Mutations in an antibody Fv modelled against Sedimenticola glutaredoxin

The target, glutaredoxin from Sedimenticola: MQIELFSSPGCGRCGETAALLEELVLDLDRADIHWRLVDVIEELDYAVALGVLATPAIAIGGRLVHTGAPGRRRLRELIEEAGDG

The starting Fv, with heavy and light chains each numbered sequentially: VH: QVQLVQSGAEVKKPGASVKVSCKASGYTFDDFAISWVRQAPGQGIEWMGWIYPKYGVANYAQKVQGRVTMTTDRSTSTAYMDLRSLRSDDTAVYYCARNDLEIDSSGQLIFTMDVWGQGTTVTVSS VL: DVVMTQSPLSLPVTLGQPASISCRSSQSLVQSNGISLLNWFQQRPGQSPRRLIYKASTRASGVPDRFSGSGSGTDFTLKISRVEAEDVGFYYCMQTLQLPFTFGGGTKVEIK

Structure prediction before any mutation:
């Protein structure tokens, strides 16, 4: 499972979302879960292709699943829902 | 100089498929997404989806999800829209449009359609 | 989906007189930086649409300065300061705040 957090310079909520995602992935402790930070300026074409219109945004398995900064419970739900497919 | 040239008019029967092409010139094809929109007779404009050529990833409007496939051929700078299981209410002029983009300092993507193809009339009749 | 509502549906105008077209969105299109994600397009008879205005008030290259956009949030206006014969056609607003991108129903401008 690949989780991608889309960020940009000046994004006020991106730092806290990254910290939350790192903490949650460590707590889940699954060898099959990987995540990366995506700078939308450096990977603009990829961000646009996924339909990212603002940051932060979260994609799982190459599909956009959330726009905005989710809470811990919502982020966990998104990860568990993606594991069903 | 920047141009989008679409394939010619199509007449189809219900249940058939249609594939519309959109050939780009005058710019770097890989750098811009291509939107597809349609305009039925006497109706407004409906966004169907877009595709970004570099990754080949498309996003479809819910209304056409499952019946449409958008692809590109990067070697010919051509985008394609394939609409399946045609119904009479798919009769429309179909446009491709290049998506221009800028990013503001807050991370907002400011998106518009700056160049449009000439349109392709698709008529679905029994 | 964001619903875009235009008024009037038909706008007969006298040559040389101003015209004003309204567009209203079902939710705010403004971001925290003050940018409104609203576009205006012109479609002349028998032609494809062309971009007139983006970011609510920024004129696209090659668009005459008699066209202007204003508004923020949910209420937007396209103005033509002095209508010319070539301005006949349909005008559409479009939002790009979220997918799917959605258009207003259009306003037909015609000379009376």
């Amino acid at each position: 499972m690949q989780i991608e957090l889309f960020s940009s310079p000046g994004c006020g909520r991106c730092g806290e979302t990254a910290a939350l995602l790192e903490e949650l992935v460590l707590d889940l402790d699954r060898a099959d879960i990987h995540w990366r930070l995506v700078d939308v300026i450096e990977e603009l074409d990829y961000a646009v292709a996924l339909g990212v219109l603002a940051t932060p945004a979260i994609a799982i398995g190459g599909r956009l699943v959330h726009t905005g900064a989710p809470g811990r419970r919502r982020l966990r739900e998104l990860i568990e829902e993606a594991g069903d497919g | 100089q920047v141009q989008l040239v679409q394939s010619g008019a199509e007449v189809k029967k219900p249940g058939a498929s249609v594939k519309v092409s959109c050939k780009a010139s005058g710019y770097t094809f890989d750098d811009f997404a291509i939107s597809w929109v349609r305009q039925a007779p006497g109706q407004g404009i409906e966004w169907m989806g877009w595709i970004y050529p570099k990754y080949g990833v498309a996003n479809y409007a819910q209304k056409v999800q499952g019946r449409v496939t958008m692809t590109t051929d990067r070697s010919t700078s051509t985008a394609y829209m394939d609409l399946r299981s045609l119904r009479s209410d798919d009769t429309a002029v179909y446009y491709c449009a290049r998506n221009d983009l800028e990013i503001d300092s807050s991370g907002q993507l400011i998106f518009t359609m700056d160049v449009w193809g000439q349109g392709t009339t698709v008529t679905v009749s029994s | 989906d964001v619903v875009m509502t235009q008024s009037p549906l038909s706008l007969p105008v006298t040559l040389g007189q101003p015209a004003s077209i309204s567009c209203r969105s079902s939710q705010s299109l403004v971001q925290s930086n003050g940018i409104s994600l609203l576009n205006w397009f012109q479609q002349r008879p028998g032609q494809s649409p062309r971009r007139l205005i983006y970011k609510a008030s920024t004129r696209a290259s090659g668009v005459p300065d008699r066209f202007s956009g204003s508004g923020s949030g949910t209420d937007f206006t396209l103005k033509i300061s002095r209508v010319e014969a070539e301005d006949v056609g349909f005008y559409y607003c479009m939002q790009t705040l979220q997918l799917p991108f959605t258009f207003g129903g259009g306003t037909k401008v015609e000379i009376k």

All structures and outcomes described here were predicted and evaluated at the interface by computation, and none was measured.

Round 1. Heavy Q108N, in CDR-H3, was neither favored nor disfavored by the calculation. The mutation kept the amide and shortened its reach by one methylene. The starting design had no reliably predicted placement on the target, and neither did the variant, so there were no contacts to compare. The starting design remained the incumbent.

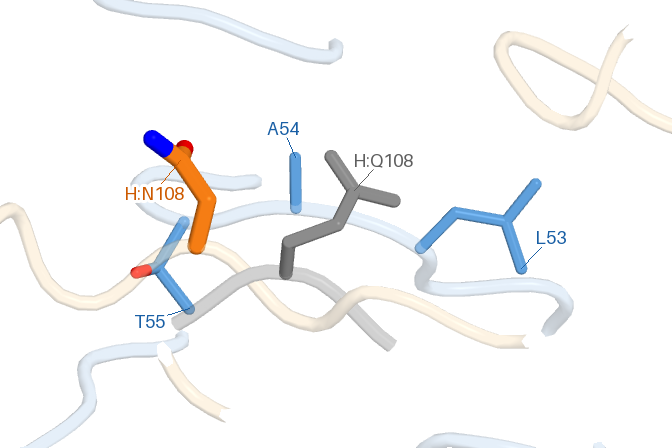
Heavy Q108N near target L53, A54 and T55, with the old side chain in gray, the new one in orange and target residues in blue. The close-ups each come from a single predicted structure, whose polar contacts are dashed; the text counts only contacts that most of the models share.

Round 2. Heavy Y52F in CDR-H2 and heavy G107V in CDR-H3 together made no appreciable difference. Contacts did appear in the variant: heavy F52 lay against target D45, while heavy V107 touched target C11 and formed a main-chain hydrogen bond with target T55. They brought no computed advantage, and neither mutation was kept.

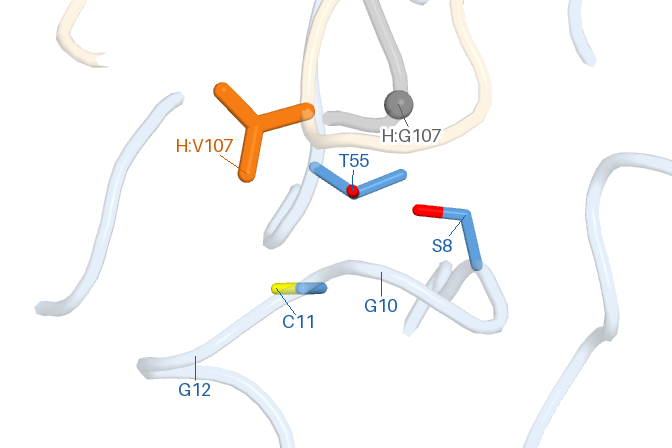
Heavy G107V with target S8, G10, C11, G12 and T55.

Round 3. The calculation was indifferent to heavy N59I, in CDR-H2. The isoleucine, replacing a polar amide, only grazed target A49, L50 and G51 at the end of a helix. Such glancing contact probably buried too little nonpolar surface to matter, and the incumbent stood.

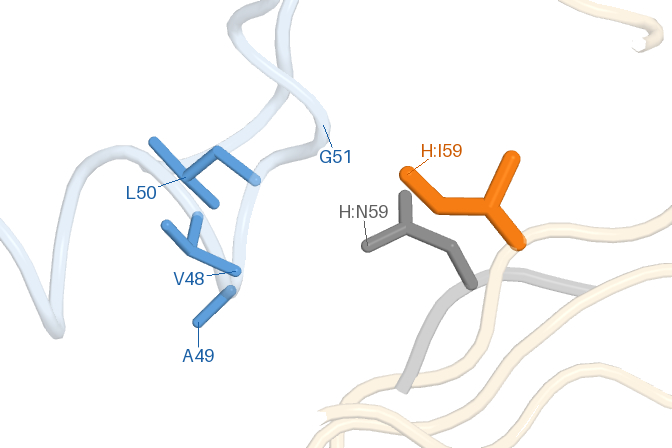
Heavy N59I with target V48, A49, L50 and G51.

Round 4. Heavy Y52L also came out level with the incumbent. Exchanging an aromatic ring for a branched aliphatic side chain left the Fv's position on the target unresolved, so the round revealed little about what this site preferred. The tyrosine stayed.

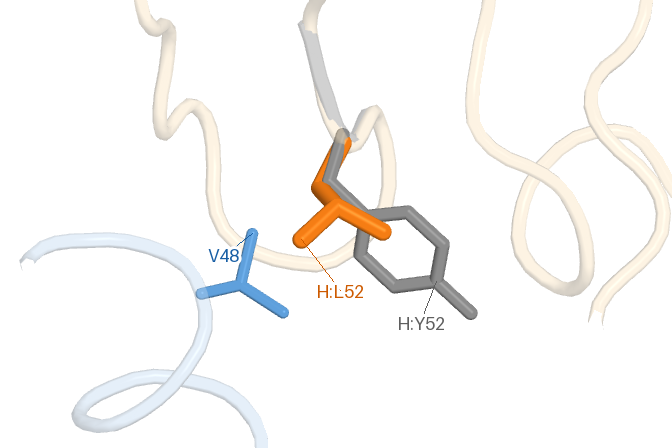
Heavy Y52L near target V48, with the old binder superimposed on the new pose.

Round 5. Heavy S105N, in CDR-H3, was neutral in the calculation. One small polar residue replaced another, and the model still offered no dependable binding geometry. The mutation was set aside.

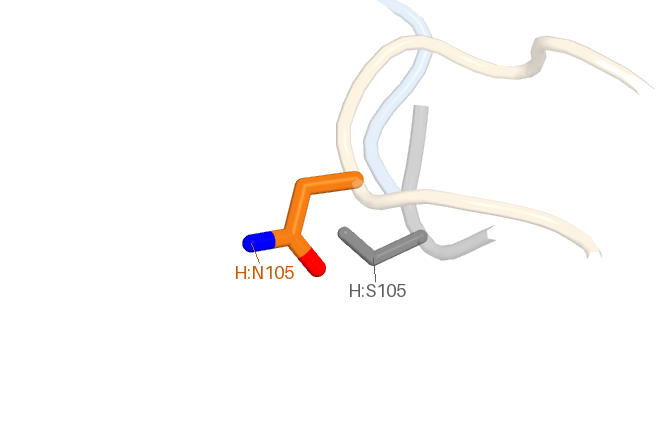
Heavy S105N, with no target residue near enough to be drawn.

Round 6. Light L99F, in CDR-L3, was favored and became the incumbent. Where the leucine design had lacked a defined pose, the phenylalanine packed against target G51 and L53, in the loop following the helix. Glycine leaves the backbone exposed, and a flat ring can rest on it while touching a neighboring leucine. That broader nonpolar face plausibly helped settle the Fv in one orientation.

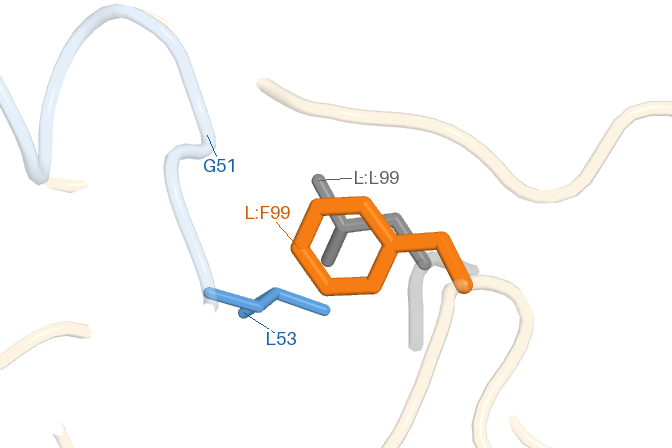
Light L99F with target G51 and L53.

Round 7. Heavy Q108R with light F99S was strongly disfavored. In the incumbent, heavy Q108 had packed against target T55 and hydrogen-bonded to both its side chain and its backbone, while light F99 had covered target G51 and L53. The variant had no trustworthy pose. Losing the ring was a likely cause, given round 6, but the long, charged arginine could also have contributed. Both were discarded.

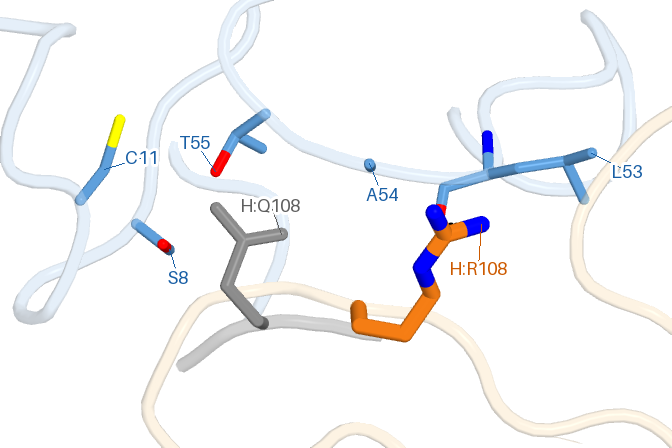
Heavy Q108R with target S8, C11, L53, A54 and T55.

Round 8. The calculation disfavored the combination of heavy S106P, heavy Q108Y and light Q31N, and the incumbent was retained. Heavy S106 had rested on target G10 with a backbone-to-backbone hydrogen bond, heavy Q108 had engaged target T55, and light Q31, in CDR-L1, had brushed target L53 and A54. Afterward the pose was uncertain. Proline restricts a loop and lacks a backbone NH, and tyrosine is much bulkier than glutamine, but no single mutation could be blamed.

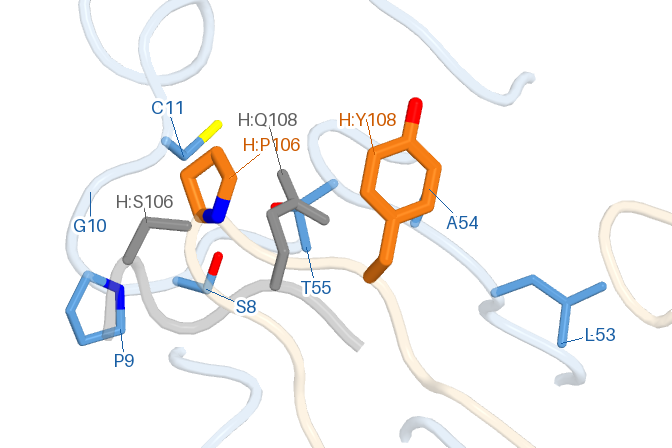
Heavy S106P and Q108Y with target S8, P9, G10, C11, L53, A54 and T55.

Round 9. Heavy Y52D and heavy L109I were jointly disfavored and were dropped. Heavy Y52 had hydrogen-bonded to target D45 and lain across target D45, V48 and A49 on the helix, and heavy L109, in CDR-H3, had packed on target V52 and L53. The variant could not be placed with confidence. An aspartate facing target D45 would be expected to repel it, and isoleucine's branching nearer the backbone may have added a problem of shape.

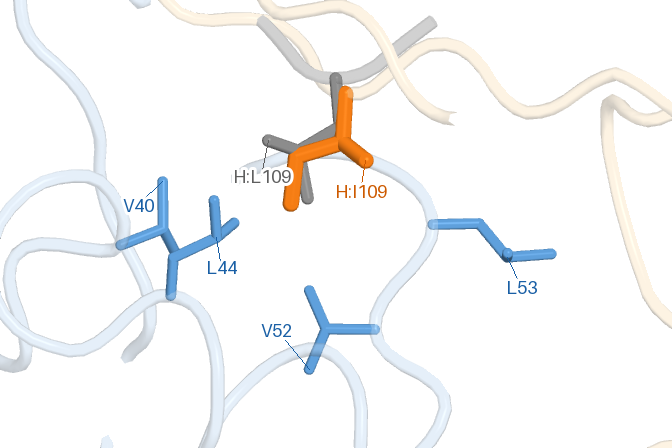
Heavy L109I with target V40, L44, V52 and L53.

Round 10. Heavy F111Y, in CDR-H3, was favored by the calculation and carried forward. Both rings packed against target L53, and heavy W50 lost its own contact with that leucine. The added hydroxyl had no evident partner in this model, so the contacts did not account for the gain.

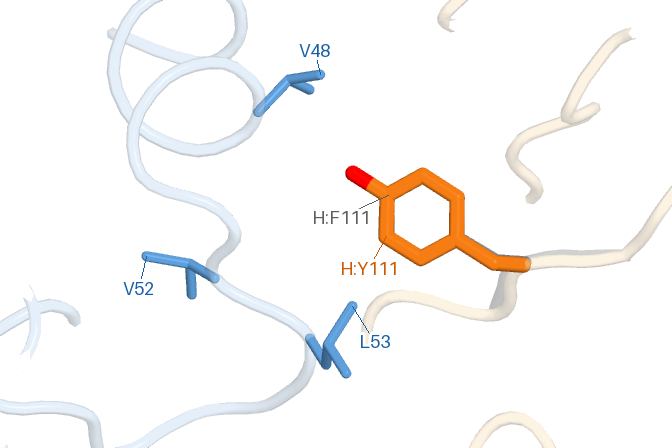
Heavy F111Y with target V48, V52 and L53.

Round 11. Heavy Q108N, tried again on the current incumbent, proved neutral and was not adopted. The glutamine's packing and hydrogen bonds at target T55 disappeared, the shorter asparagine found no consistent partner, and heavy L109 lost its packing on target V52 and L53. That these losses cost so little suggested that the glutamine's hydrogen bonds were dispensable, however convincing they looked.

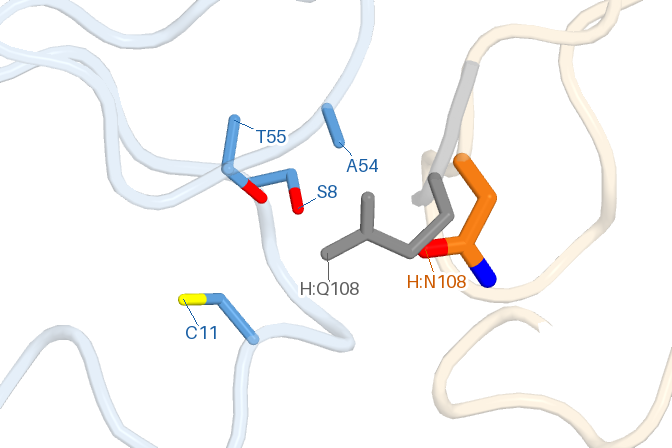
Heavy Q108N with target S8, C11, A54 and T55.

Round 12. The calculation favored heavy D31S together with light F99Y, and both entered the incumbent. Heavy position 31, in CDR-H1, made no stable target contact as either residue. Light Y99 preserved the packing on target G51 and L53 and added a hydrogen bond to the G51 backbone. Heavy W50 regained target L53, and heavy Q108 came against target A54. The new hydrogen bond was the most direct explanation, although removing a negative charge from a binder facing acidic target D45 might also have helped.

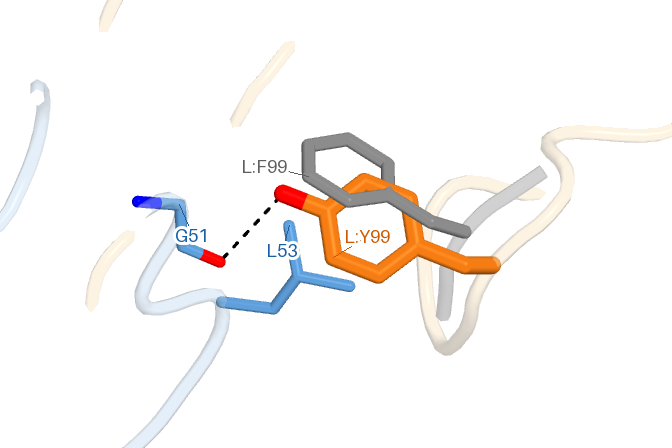
Light F99Y with target G51 and L53.

Round 13. Three heavy mutations, Y52H and Y55F in CDR-H2 and L101V in CDR-H3, were strongly favored as a set and gave a new incumbent. Heavy H52 kept the packing on target D45, V48 and A49 without the tyrosine's hydrogen bond. Heavy F55 added target Y46 to its contacts with D45 and A49, and heavy V101 touched target V48 as well as L44. Nearby, heavy W50 exchanged packing on target L53 for a hydrogen bond to the target V48 backbone, heavy V57 reached target A49, and heavy I103 moved from target L44 to V40. Heavy S106 lost its backbone bond to target G10. All three new side chains were smaller, which may have let the helix sit closer, though their shares could not be separated.

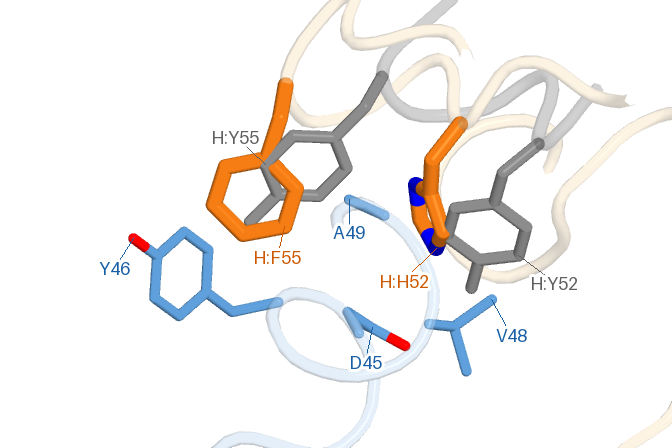
Heavy Y52H and Y55F with target D45, Y46, V48 and A49.

Round 14. Heavy G107F, paired with light F101W in CDR-L3, was heavily disfavored and went no further. The backbone of heavy G107 had made two hydrogen bonds to target T55; the phenylalanine lost them and lay on target P9 and I41 instead. Light F101 had packed on target L53, which the tryptophan hardly reached. Heavy W50 lost its hydrogen bond, heavy H52 left target D45, and heavy V101 left target L44, despite some new packing elsewhere. One or both of the larger rings probably displaced the fit.

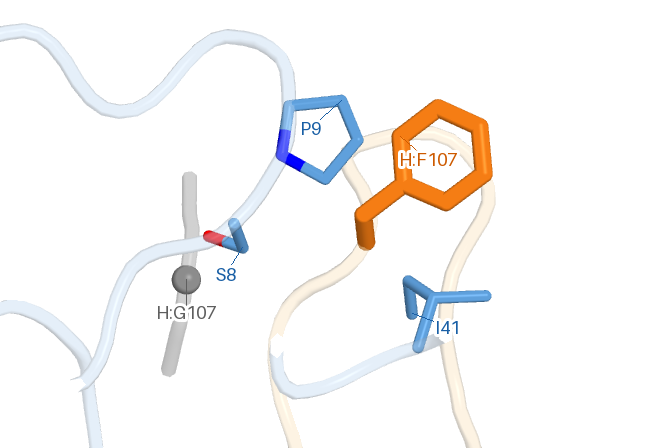
Heavy G107F with target S8, P9 and I41, with the old binder superimposed on the new pose.

Round 15. Heavy V57W, in CDR-H2, was disfavored by the calculation, so the valine remained. The tryptophan spread over target Y46, A49 and L50, whereas valine had touched only A49. Heavy N59 also gained a hydrogen bond to the target A49 backbone, and heavy I103 reached target L44. However, the bond from heavy W50 to the target V48 backbone was lost. The bulky indole may have shifted the helix from a better seat, outweighing the extra contacts.

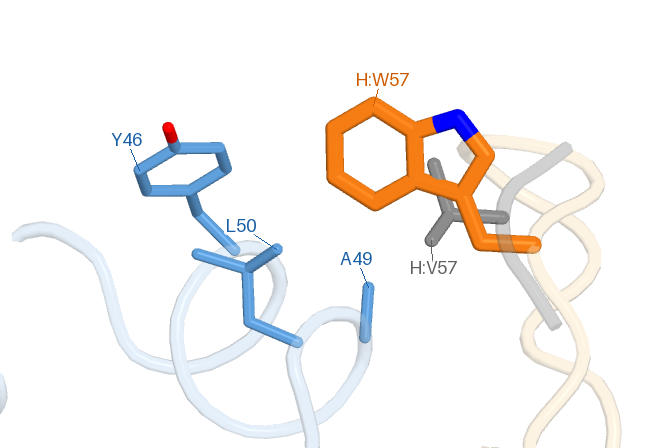
Heavy V57W with target Y46, A49 and L50.

Round 16. The calculation strongly disfavored heavy Y111D, and the incumbent held. By this stage the tyrosine packed on target V48, V52 and L53 and hydrogen-bonded to the V52 backbone. The aspartate kept no persistent contact, and heavy W50, V101 and L109 each lost an interaction, although heavy L109 picked up target L44. A short carboxylate could not fill the ring's space and was probably costly to strip of water beside such hydrophobic residues.

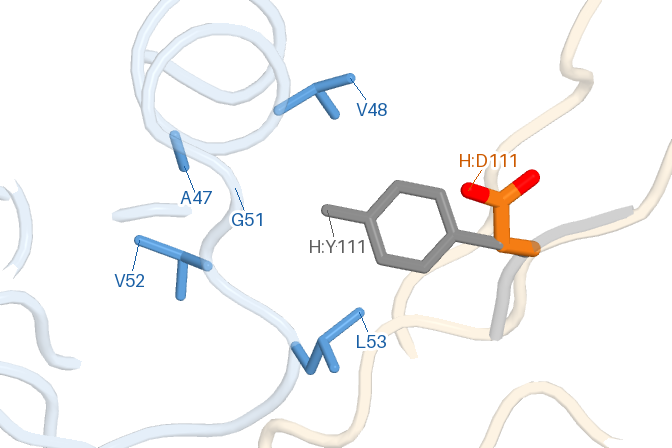
Heavy Y111D with target A47, V48, G51, V52 and L53.

Round 17. Heavy L109F was favored and joined the incumbent. The phenylalanine retained the leucine's packing on target V40, V52 and L53 and its main-chain hydrogen bond to L53, while extending to target A47. Heavy I103 also gained contact with target L44. Here the larger side chain appeared to fill spare room between the target's helix and adjoining loops without disturbing existing interactions.

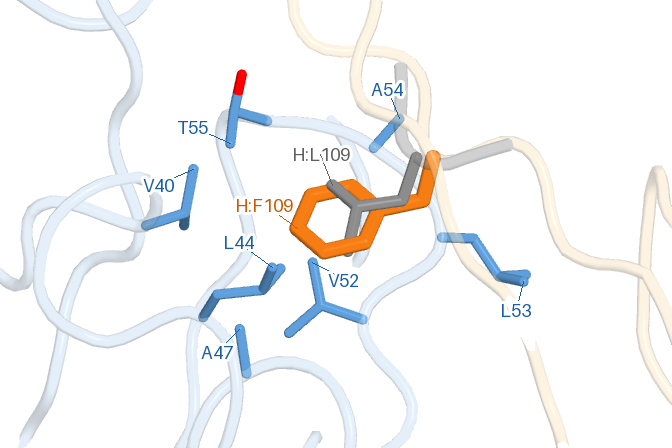
Heavy L109F with target V40, L44, A47, V52, L53, A54 and T55.

Round 18. Heavy D30H and A33V in CDR-H1, combined with heavy F55L, were disfavored and were not retained. Heavy position 30 lost a marginal contact with target D45, and heavy position 33 merely skimmed target V48 as either residue. Heavy L55 kept target Y46 and A49 but no longer covered D45. Heavy F109 gained target V48, while heavy W50 lost its hydrogen bond and heavy V101 lost target L44. Reduced coverage of the helix was a plausible cause, but the three mutations were not tested separately.

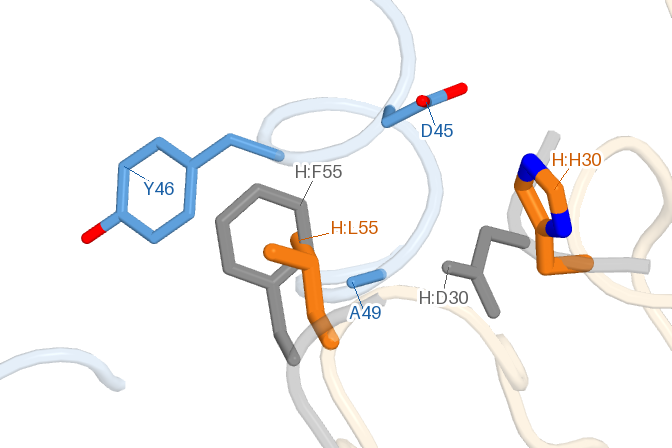
Heavy F55L and D30H with target D45, Y46 and A49.

The best design overall was the incumbent from round 17. It carried heavy D31S, Y52H, Y55F, L101V, L109F and F111Y, together with light L99Y. The calculation strongly favored it over the starting design, and its interface was predicted with confidence.

Its sequence was: VH: QVQLVQSGAEVKKPGASVKVSCKASGYTFDSFAISWVRQAPGQGIEWMGWIHPKFGVANYAQKVQGRVTMTTDRSTSTAYMDLRSLRSDDTAVYYCARNDVEIDSSGQFIYTMDVWGQGTTVTVSS VL: DVVMTQSPLSLPVTLGQPASISCRSSQSLVQSNGISLLNWFQQRPGQSPRRLIYKASTRASGVPDRFSGSGSGTDFTLKISRVEAEDVGFYYCMQTLQYPFTFGGGTKVEIK

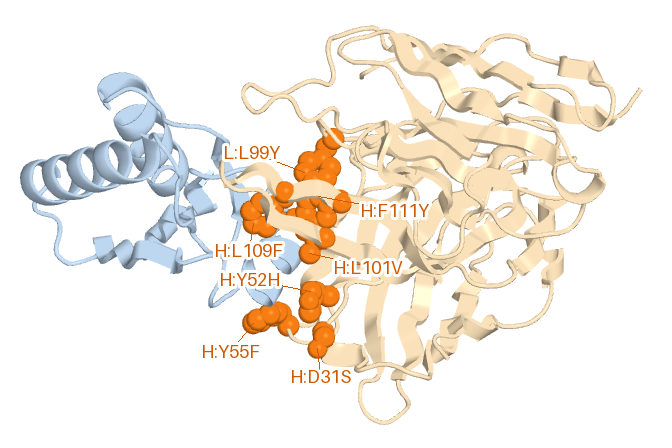
The whole final complex, with the target in pale blue, the binder in pale orange and side chains that differ from the start as orange spheres.

The predictions favored a binder that covered the target's L44–L50 helix and G51–T55 loop with closely fitted nonpolar side chains. Aromatic rings suited the loop and its junction with the helix. Heavy F109 lay among target V40, A47, V52 and L53, heavy Y111 against target V48, V52 and L53, and light Y99 over target G51 and L53, with light F101 also on L53. Single mutations supported the rings at heavy 109, heavy 111 and light 99.

Along the helix, the preferred arrangement used compact rings at heavy H52 and F55 and aliphatic residues at heavy V57, V101 and I103, with heavy K54 forming a salt bridge to target D45. Polar recognition was directed mostly at the target's backbone: heavy W50 bonded to V48, light Y99 to G51, heavy Y111 to V52, heavy Q108 and F109 to L53, and heavy G107 to T55.

The predictions argued against a carboxylate at heavy 111 and a tryptophan at heavy 57. Less certainly, because other mutations accompanied them, they discouraged aspartate at heavy 52, serine at light 99, and bulkier rings at heavy 107 or light 101. Added bulk was favored where it filled available space and preserved the surrounding contacts, particularly the hydrogen bond from heavy W50 to target V48, which was lost in every disfavored variant after it formed.